The starting design was a 115-residue nanobody, modelled against a biotin-dependent enzyme from Rikenellaceae, or possibly one domain of it. Every structure and outcome described here was computed, and none was measured.

Target sequence: MSKKEELNPDYTTFIIDDTKYETIVPTKVSNRKAWERPNPNMITSFLPGTILELYVKEGDVVKAGDKLLLFEAMKMHTAITAPFDATVKAIKISTGDKVPKGELLIELK

Starting nanobody: QVQLQESGGGLVQAGGSLRLSCAASGSIASRYAMTWYRQAPGKQREWVATMFSGGSTRYASSVEGRFTLSRDNAKNTVYLQMNSLKPEDTAVYYCNLEARRNDYWGQGTQVTVSS

Computed backbone of the complex, before any changes:
């Protein structure tokens, strides 16, 4: 993720990885969703955005760090990468799609 | 496995136009973003413009309105039409194909804009 983040000025992971701006204010009260563990095989959108590129097809074998798709949010582009070695089980989106936060993009197995 | 070949560079007077081509060999060029970068001597490589596989385009602010991308999918070729050229556009222009694990680069084509 951080190896080539300065190669293209429109690519920045720190804006997309701005999980801090979505959760920067700790709240005293959390709901039951705080107990829910994310399924690591479910690659979901972190922000509302647009799918710019799709680097994989269903059935592809990927290694950790491989690009899965390119995502545009808030004028910034970020590659979403495989978190571990996996096979692409399903792809739920197409290039050009606009997706809300939390949308399932790619399922791994 | 992908080879990229730039062409169309040359010497032109300020205000003139050139059209660069980036032809990709192999079967995957139209599946991935193809990007133009440029590098003047002694300077860092600068992003110029990107054609995404779905056909949308993005441009660096320094060239927006003057440079236009287009694509011929049958030839696996992306074009950069450069109008209203300025001396500061002088550089070697490289095309890049961003694949899943690897980036592929061409050897570059020289653009020289004389005042």

Residues are numbered sequentially along each chain, without an antibody numbering scheme. The binder's CDR1 lay against target E53 and Y55. In CDR2, F52 rested on target L52, E53, L70 and H77, while S53 hydrogen-bonded to target E53. CDR3 formed salt bridges with target D60, D66 and K67. Each trial changed the best binder so far, called the incumbent.

## Trial 1: A33V

Binder A33, in CDR1, touched target E53 and hydrogen-bonded to it through the backbone. Once A33V was introduced, the nanobody became a tighter binder in the prediction, and the new incumbent. Valine reached target Y55 as well as E53. That added packing probably outweighed the loss of the hydrogen bond, the binder's F52 contact with target L70 and its E98 salt bridge to target K67.

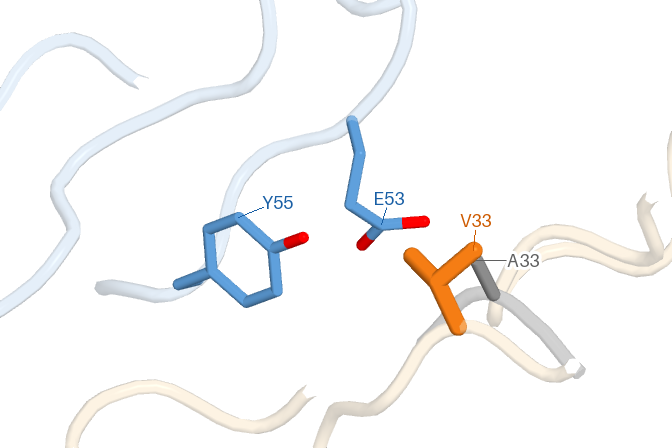
A33V beside target E53 and Y55, with the old side chain gray, the new one orange and target residues blue. Each close-up shows one of several predicted models, with close polar atoms joined by dashes; the discussion ignores those that don't recur across predictions.

## Trial 2: R58D

Binder R58, in CDR2, formed a salt bridge with target E72. When R58D was introduced, predicted binding was essentially unchanged, and the incumbent stayed. Aspartate put a like charge near E72 at no evident cost, suggesting that the bridge had contributed little.

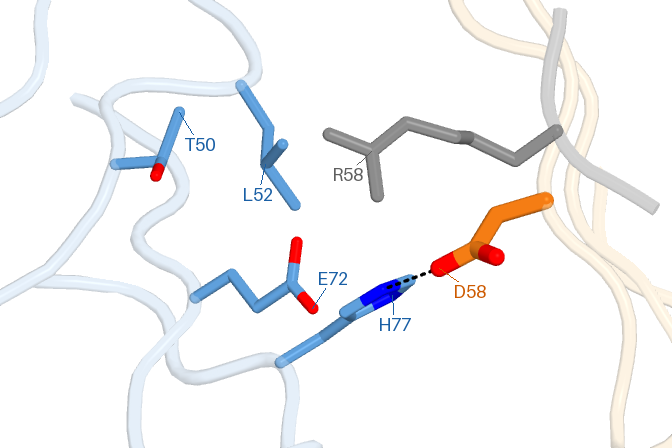
R58D with target L52, E72 and H77.

## Trial 3: R31Y

Binder R31, in CDR1, paired with target E53 and hydrogen-bonded to the backbone of target L54. The binder with R31Y was expected to bind less avidly than the incumbent. Tyrosine packed against target Y55, which apparently did not repay the lost polar bonds. Binder R101 also came near the like charge of target K63.

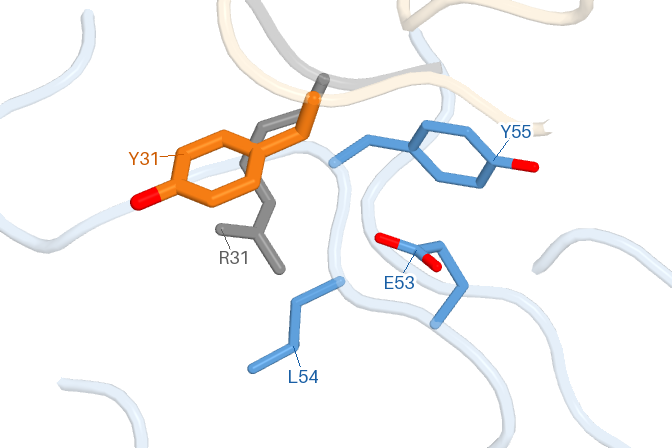
R31Y with target E53, L54 and Y55.

## Trial 4: R100F

Binder R100, in CDR3, formed a salt bridge with target D60, lay against D66 and hydrogen-bonded to the backbones of Y55 and K67. Predicted affinity for the R100F variant fell sharply. No reliable pose emerged, so the cause was uncertain, but a rigid ring may not fit where a flexible chain had lain.

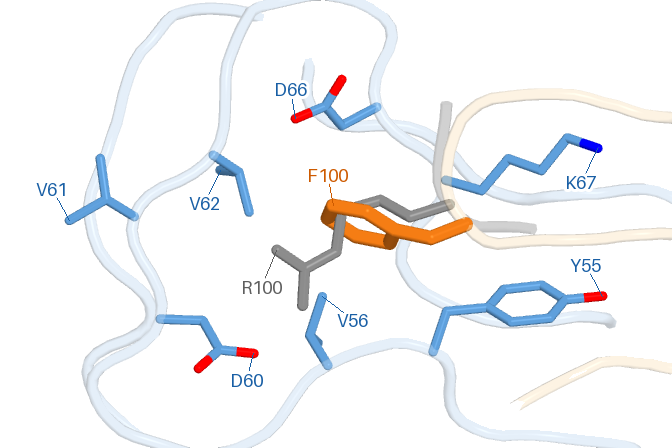
R100F with target Y55, V56, D60, D66 and K67.

## Trial 5: Y32H, R58D and R100M

In the incumbent, binder Y32 had no consistent target contact, R58 paired with target E72, and R100 lay between target D60 and D66. Once Y32H, R58D and R100M were introduced, the nanobody became a tighter binder in the model, and all three were carried forward.

H32 grazed target E53, D58 packed against and hydrogen-bonded to target H77, and binder F52 regained target L70. M100 gave up the salt bridge but packed on target V56 and D66, keeping the backbone bond to K67. No single change could be credited, although R58D alone had been neutral.

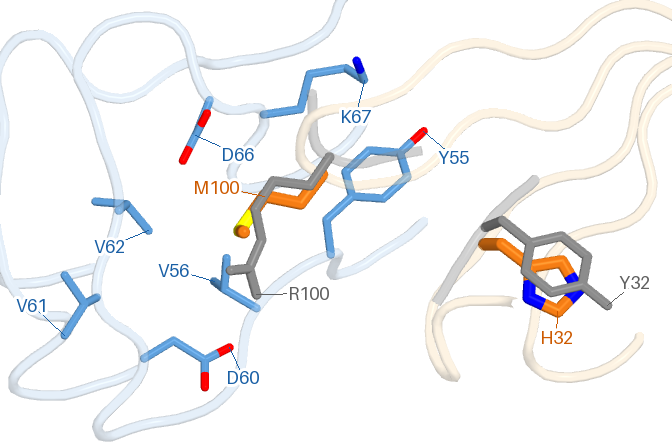
R100M and Y32H, with target Y55, V56, D60, D66 and K67.

## Trial 6: E98D

Binder E98, in CDR3, lay against target K67 and here formed a salt bridge with it. When E98D was introduced, modelled binding weakened. Aspartate kept both interactions and added a hydrogen bond to target Y55, while binder D58 stopped packing on target H77. These contacts did not clearly explain the decline.

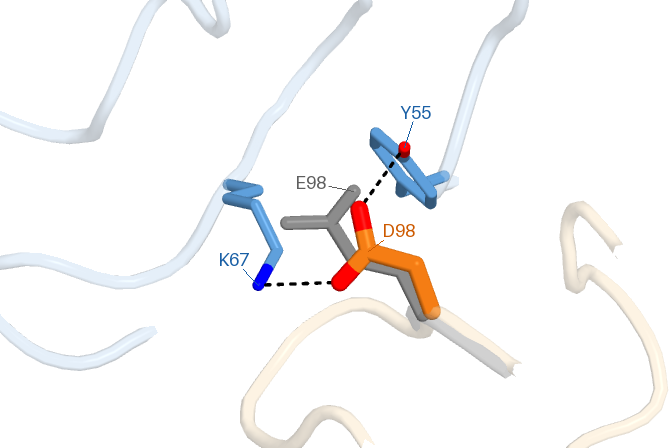
E98D with target Y55 and K67.

## Trial 7: T50I

Binder T50, in CDR2, made no lasting contact with the target. The binder with T50I was predicted to bind more avidly, and it became the incumbent. Isoleucine packed against target H77, while binder D58 lost its contacts with that residue. A larger nonpolar side chain probably covered the histidine ring better.

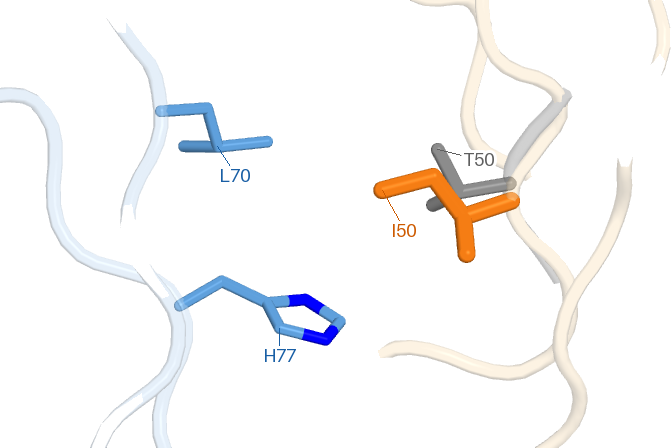
T50I with target L70 and H77.

## Trial 8: F52Y, R101L and N102E

Binder F52 rested on target L52. In CDR3, R101 packed on target K63 and D66 and formed a salt bridge with D66, while N102 only brushed target K67. Predicted affinity for the variant with F52Y, R101L and N102E dropped steeply. The nanobody adopted another pose, with Y52 on target T44 and L104 and neither CDR3 change in steady contact. Losing the D66 bridge may have contributed, but this trial could not separate the changes.

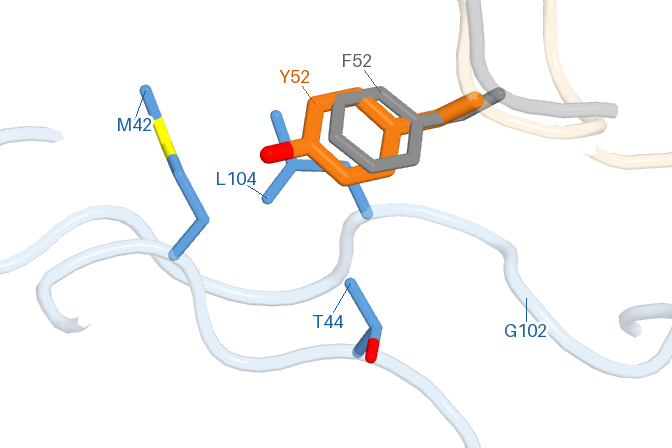
F52Y with target M42, T44 and L104, the old binder laid onto the new pose.

## Trial 9: F52Y

Here binder F52, lying on target L52, was changed alone. Once F52Y was introduced, the nanobody became a weaker binder by prediction. Tyrosine still packed on L52, so the contacts gave no clear reason. The hydroxyl may have added bulk where space was limited.

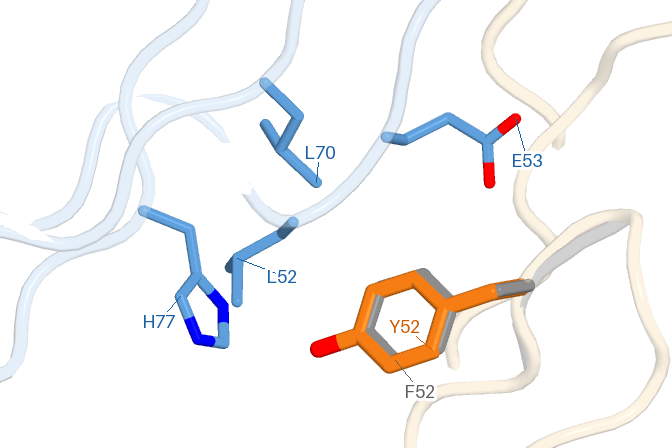
F52Y with target L52, E53, L70 and H77, the old binder laid onto the new pose.

## Trial 10: R31Y

By now binder R31 lay against target Y55 and hydrogen-bonded to the backbone of target V56. When R31Y was introduced into this incumbent, computed binding weakened. Tyrosine kept the packing but lost the hydrogen bond. As in trial 3, arginine's ability to reach the target's backbone seemed to matter.

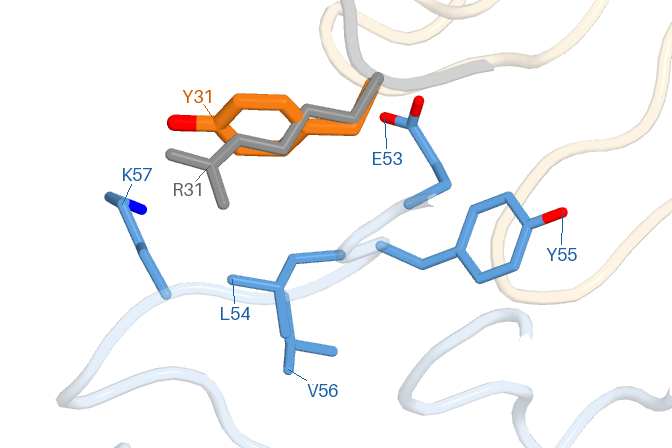
R31Y with target Y55, V56 and K57.

## Trial 11: A99F

Binder A99, in CDR3, hydrogen-bonded through its backbone to target K67. The binder with A99F was expected to bind far less avidly than the incumbent. Phenylalanine only skimmed target Y55 and K67, and the hydrogen bond disappeared. Its bulk probably kept the loop from settling against the target.

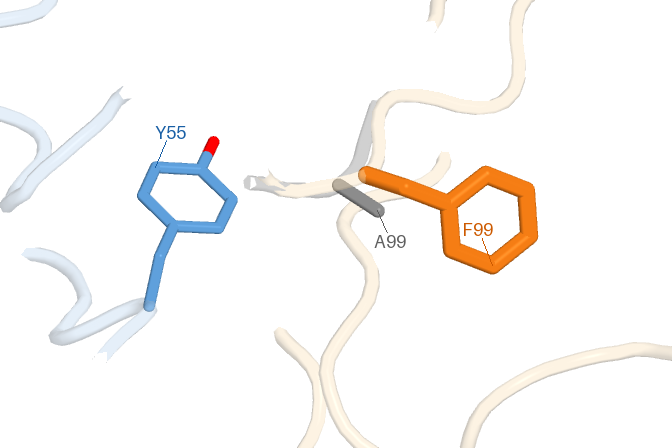
A99F with target Y55.

## Trial 12: N102L

Binder N102 made only glancing contact with target K67. Predicted affinity for the N102L variant went down. L102 gained a backbone hydrogen bond to K67, and binder R101 left target K63. Leucine found nothing to pack against, so a nonpolar side chain may have been poorly suited here.

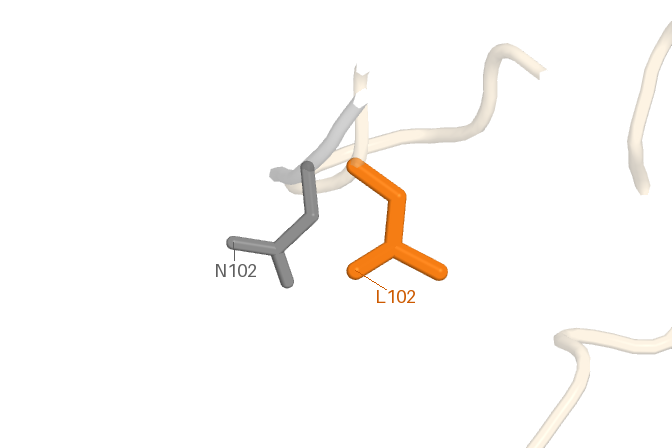
N102L, with no target residue close enough to be drawn.

## Trial 13: R101Q

Binder R101 lay against target K63 and D66, forming a salt bridge with D66. Once R101Q was introduced, the nanobody became a much weaker binder in the model. Glutamine still touched and hydrogen-bonded to D66, but the pose shifted. The charge pair probably anchored CDR3 in a way that a neutral hydrogen bond could not.

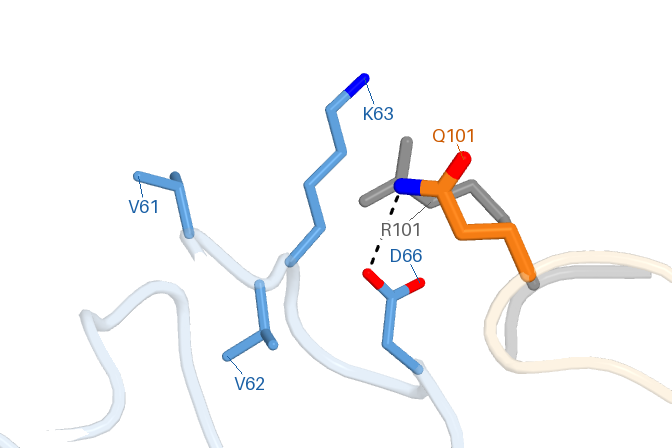
R101Q with target V62, K63 and D66.

## Trial 14: N102E

Binder N102 sat at the edge of the interface, just touching target K67. When N102E was introduced, predicted binding was essentially unchanged, and the incumbent stayed. Glutamate also just touched K67, consistent with a peripheral site that tolerates polar residues. Binder R101 again left target K63, suggesting that this contact was dispensable.

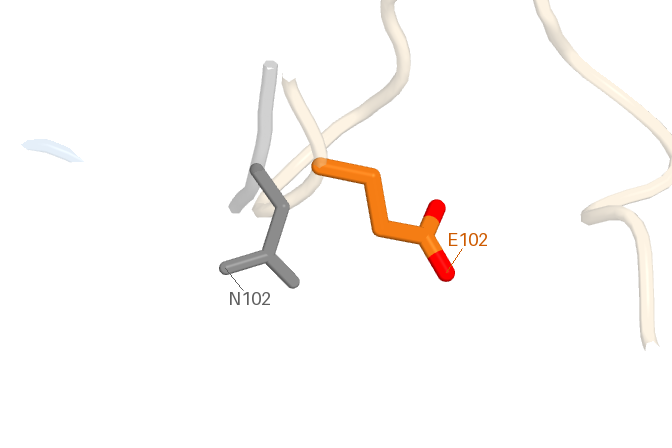
N102E, with no target residue near enough to appear.

## Trial 15: M100Q

Binder M100 packed on target V56 and D66 and shared a backbone hydrogen bond with K67. The binder with M100Q was predicted to bind much less avidly than the incumbent. Glutamine added hydrogen bonds to target K67 but left V56, while binder R31 and V33 lost their packing on target Y55. The site probably needed a flexible chain with a long nonpolar stretch, which methionine and arginine both offer.

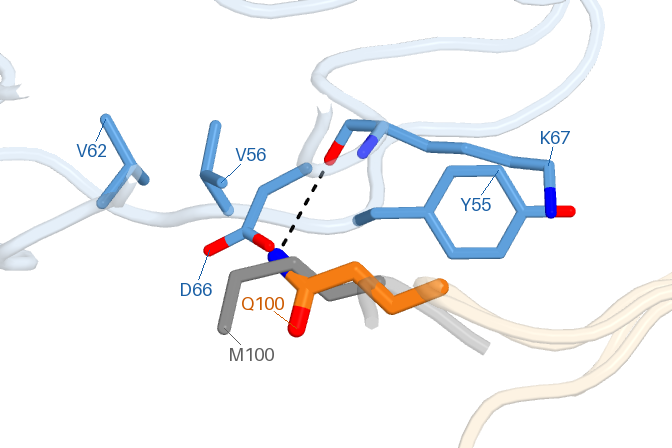
M100Q with target Y55, V56, D66 and K67.

## Trial 16: I50Y, E98P and M100Q

Binder I50 rested on target H77, E98 on target K67, and M100 on target V56 and D66. Predicted affinity for the variant with I50Y, E98P and M100Q fell steeply, and no dependable pose was found. M100Q had been very costly alone, so the effects of the other two remained unknown.

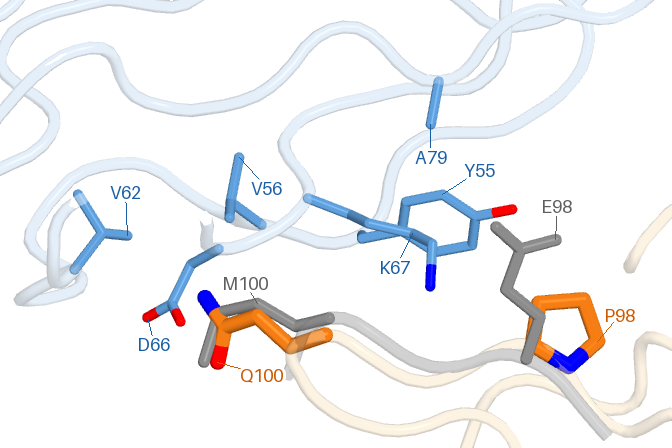
M100Q and E98P, with target Y55, V56, D66 and K67.

## Trial 17: E98R

Binder E98 lay against target K67. Once E98R was introduced, the nanobody became a far weaker binder by prediction. There was no trustworthy pose to inspect, but a longer, positive side chain beside that lysine plausibly caused repulsion or crowding.

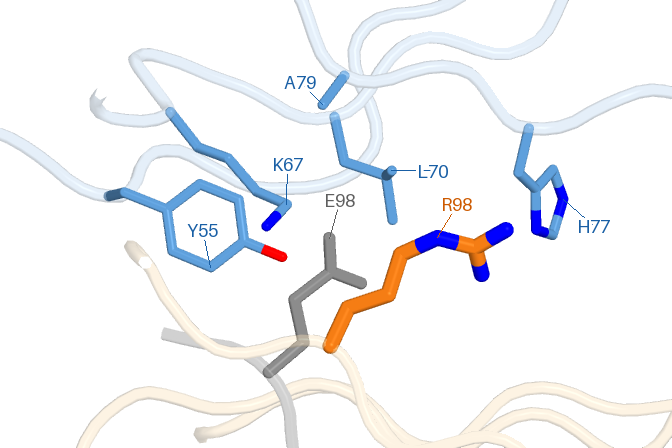
E98R with target Y55, K67 and L70.

## Trial 18: F52A

Binder F52 packed against target L52. When F52A was introduced, predicted binding improved, and the variant became the incumbent. Alanine only grazed target L52 and E53. However, the binder's framework residue W47 now packed on target K75 and hydrogen-bonded to its backbone, and binder R31 reached target K57, though R101 left K63. Removing the ring probably let the nanobody sit closer, which also fit the decline with the larger tyrosine.

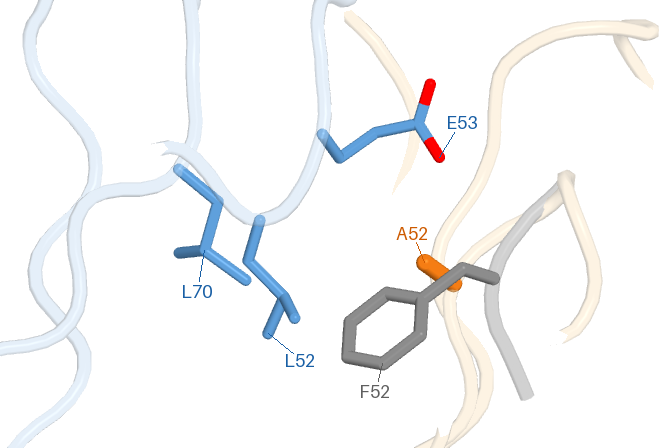
F52A with target L52, E53 and L70.

## Trial 19: A52F, R101I and D103G

Binder A52 lightly touched target L52 and E53, R101 paired with target D66, and D103 had no consistent contact. The binder with A52F, R101I and D103G was expected to bind far less avidly than the incumbent. No pose could be placed with confidence. Restoring the ring and removing the charge at 101 both went against earlier trials, but neither could be singled out.

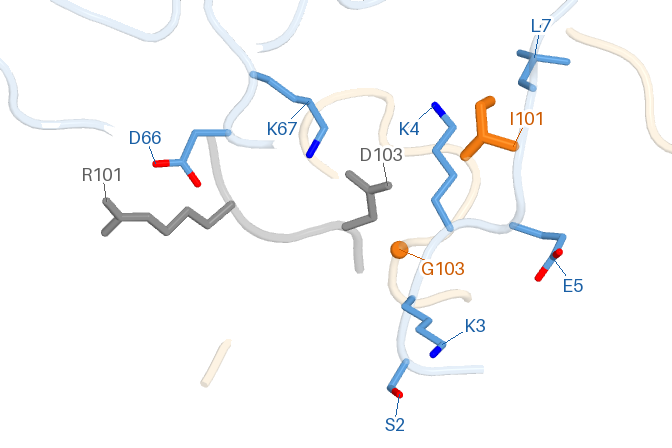
R101I and D103G with target D66 and K67, the variant laid onto the earlier design's pose.

## What the predictions favor

The best design came from trial 18 and carried Y32H, A33V, T50I, F52A, R58D and R100M. Its interface was modelled with confidence, and its predicted binding was far better than the start's.

Final nanobody: QVQLQESGGGLVQAGGSLRLSCAASGSIASRHVMTWYRQAPGKQREWVAIMASGGSTDYASSVEGRFTLSRDNAKNTVYLQMNSLKPEDTAVYYCNLEAMRNDYWGQGTQVTVSS

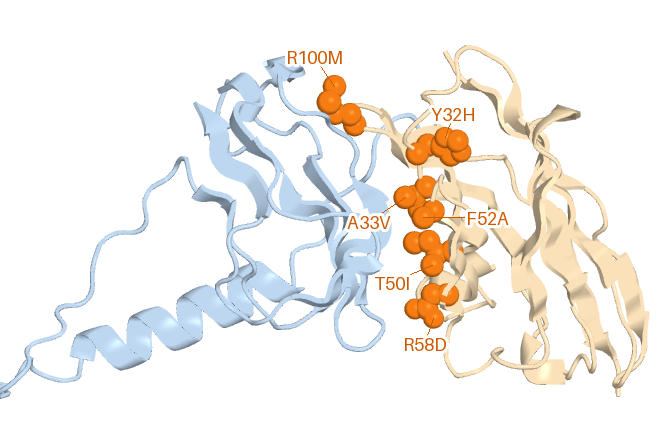
The final complex, with the target pale blue, the binder pale orange and side chains that differ from the start as orange spheres.

For this target, the predictions favored moderate nonpolar side chains on the binder: V33 against target E53, Y55 and L70, I50 against target L52 and H77, and the flexible M100 against target V56 and D66. They favored small residues at binder positions 52 and 99, apparently leaving room for close approach. In the final pose, binder W47, D58, Y59 and E64 all met target K75.

The favored polar anchors were binder R101 paired with target D66, binder R31 bonded to the target's backbone, and CDR3 backbone bonds to target K67. Beside that lysine, glutamate at binder position 98 did better than aspartate or arginine. The predictions disfavored aromatic rings at binder positions 31, 52, 99 and 100, glutamine at 100 or 101, and leucine at 102. Extra hydrogen bonds alone did not ensure a predicted gain.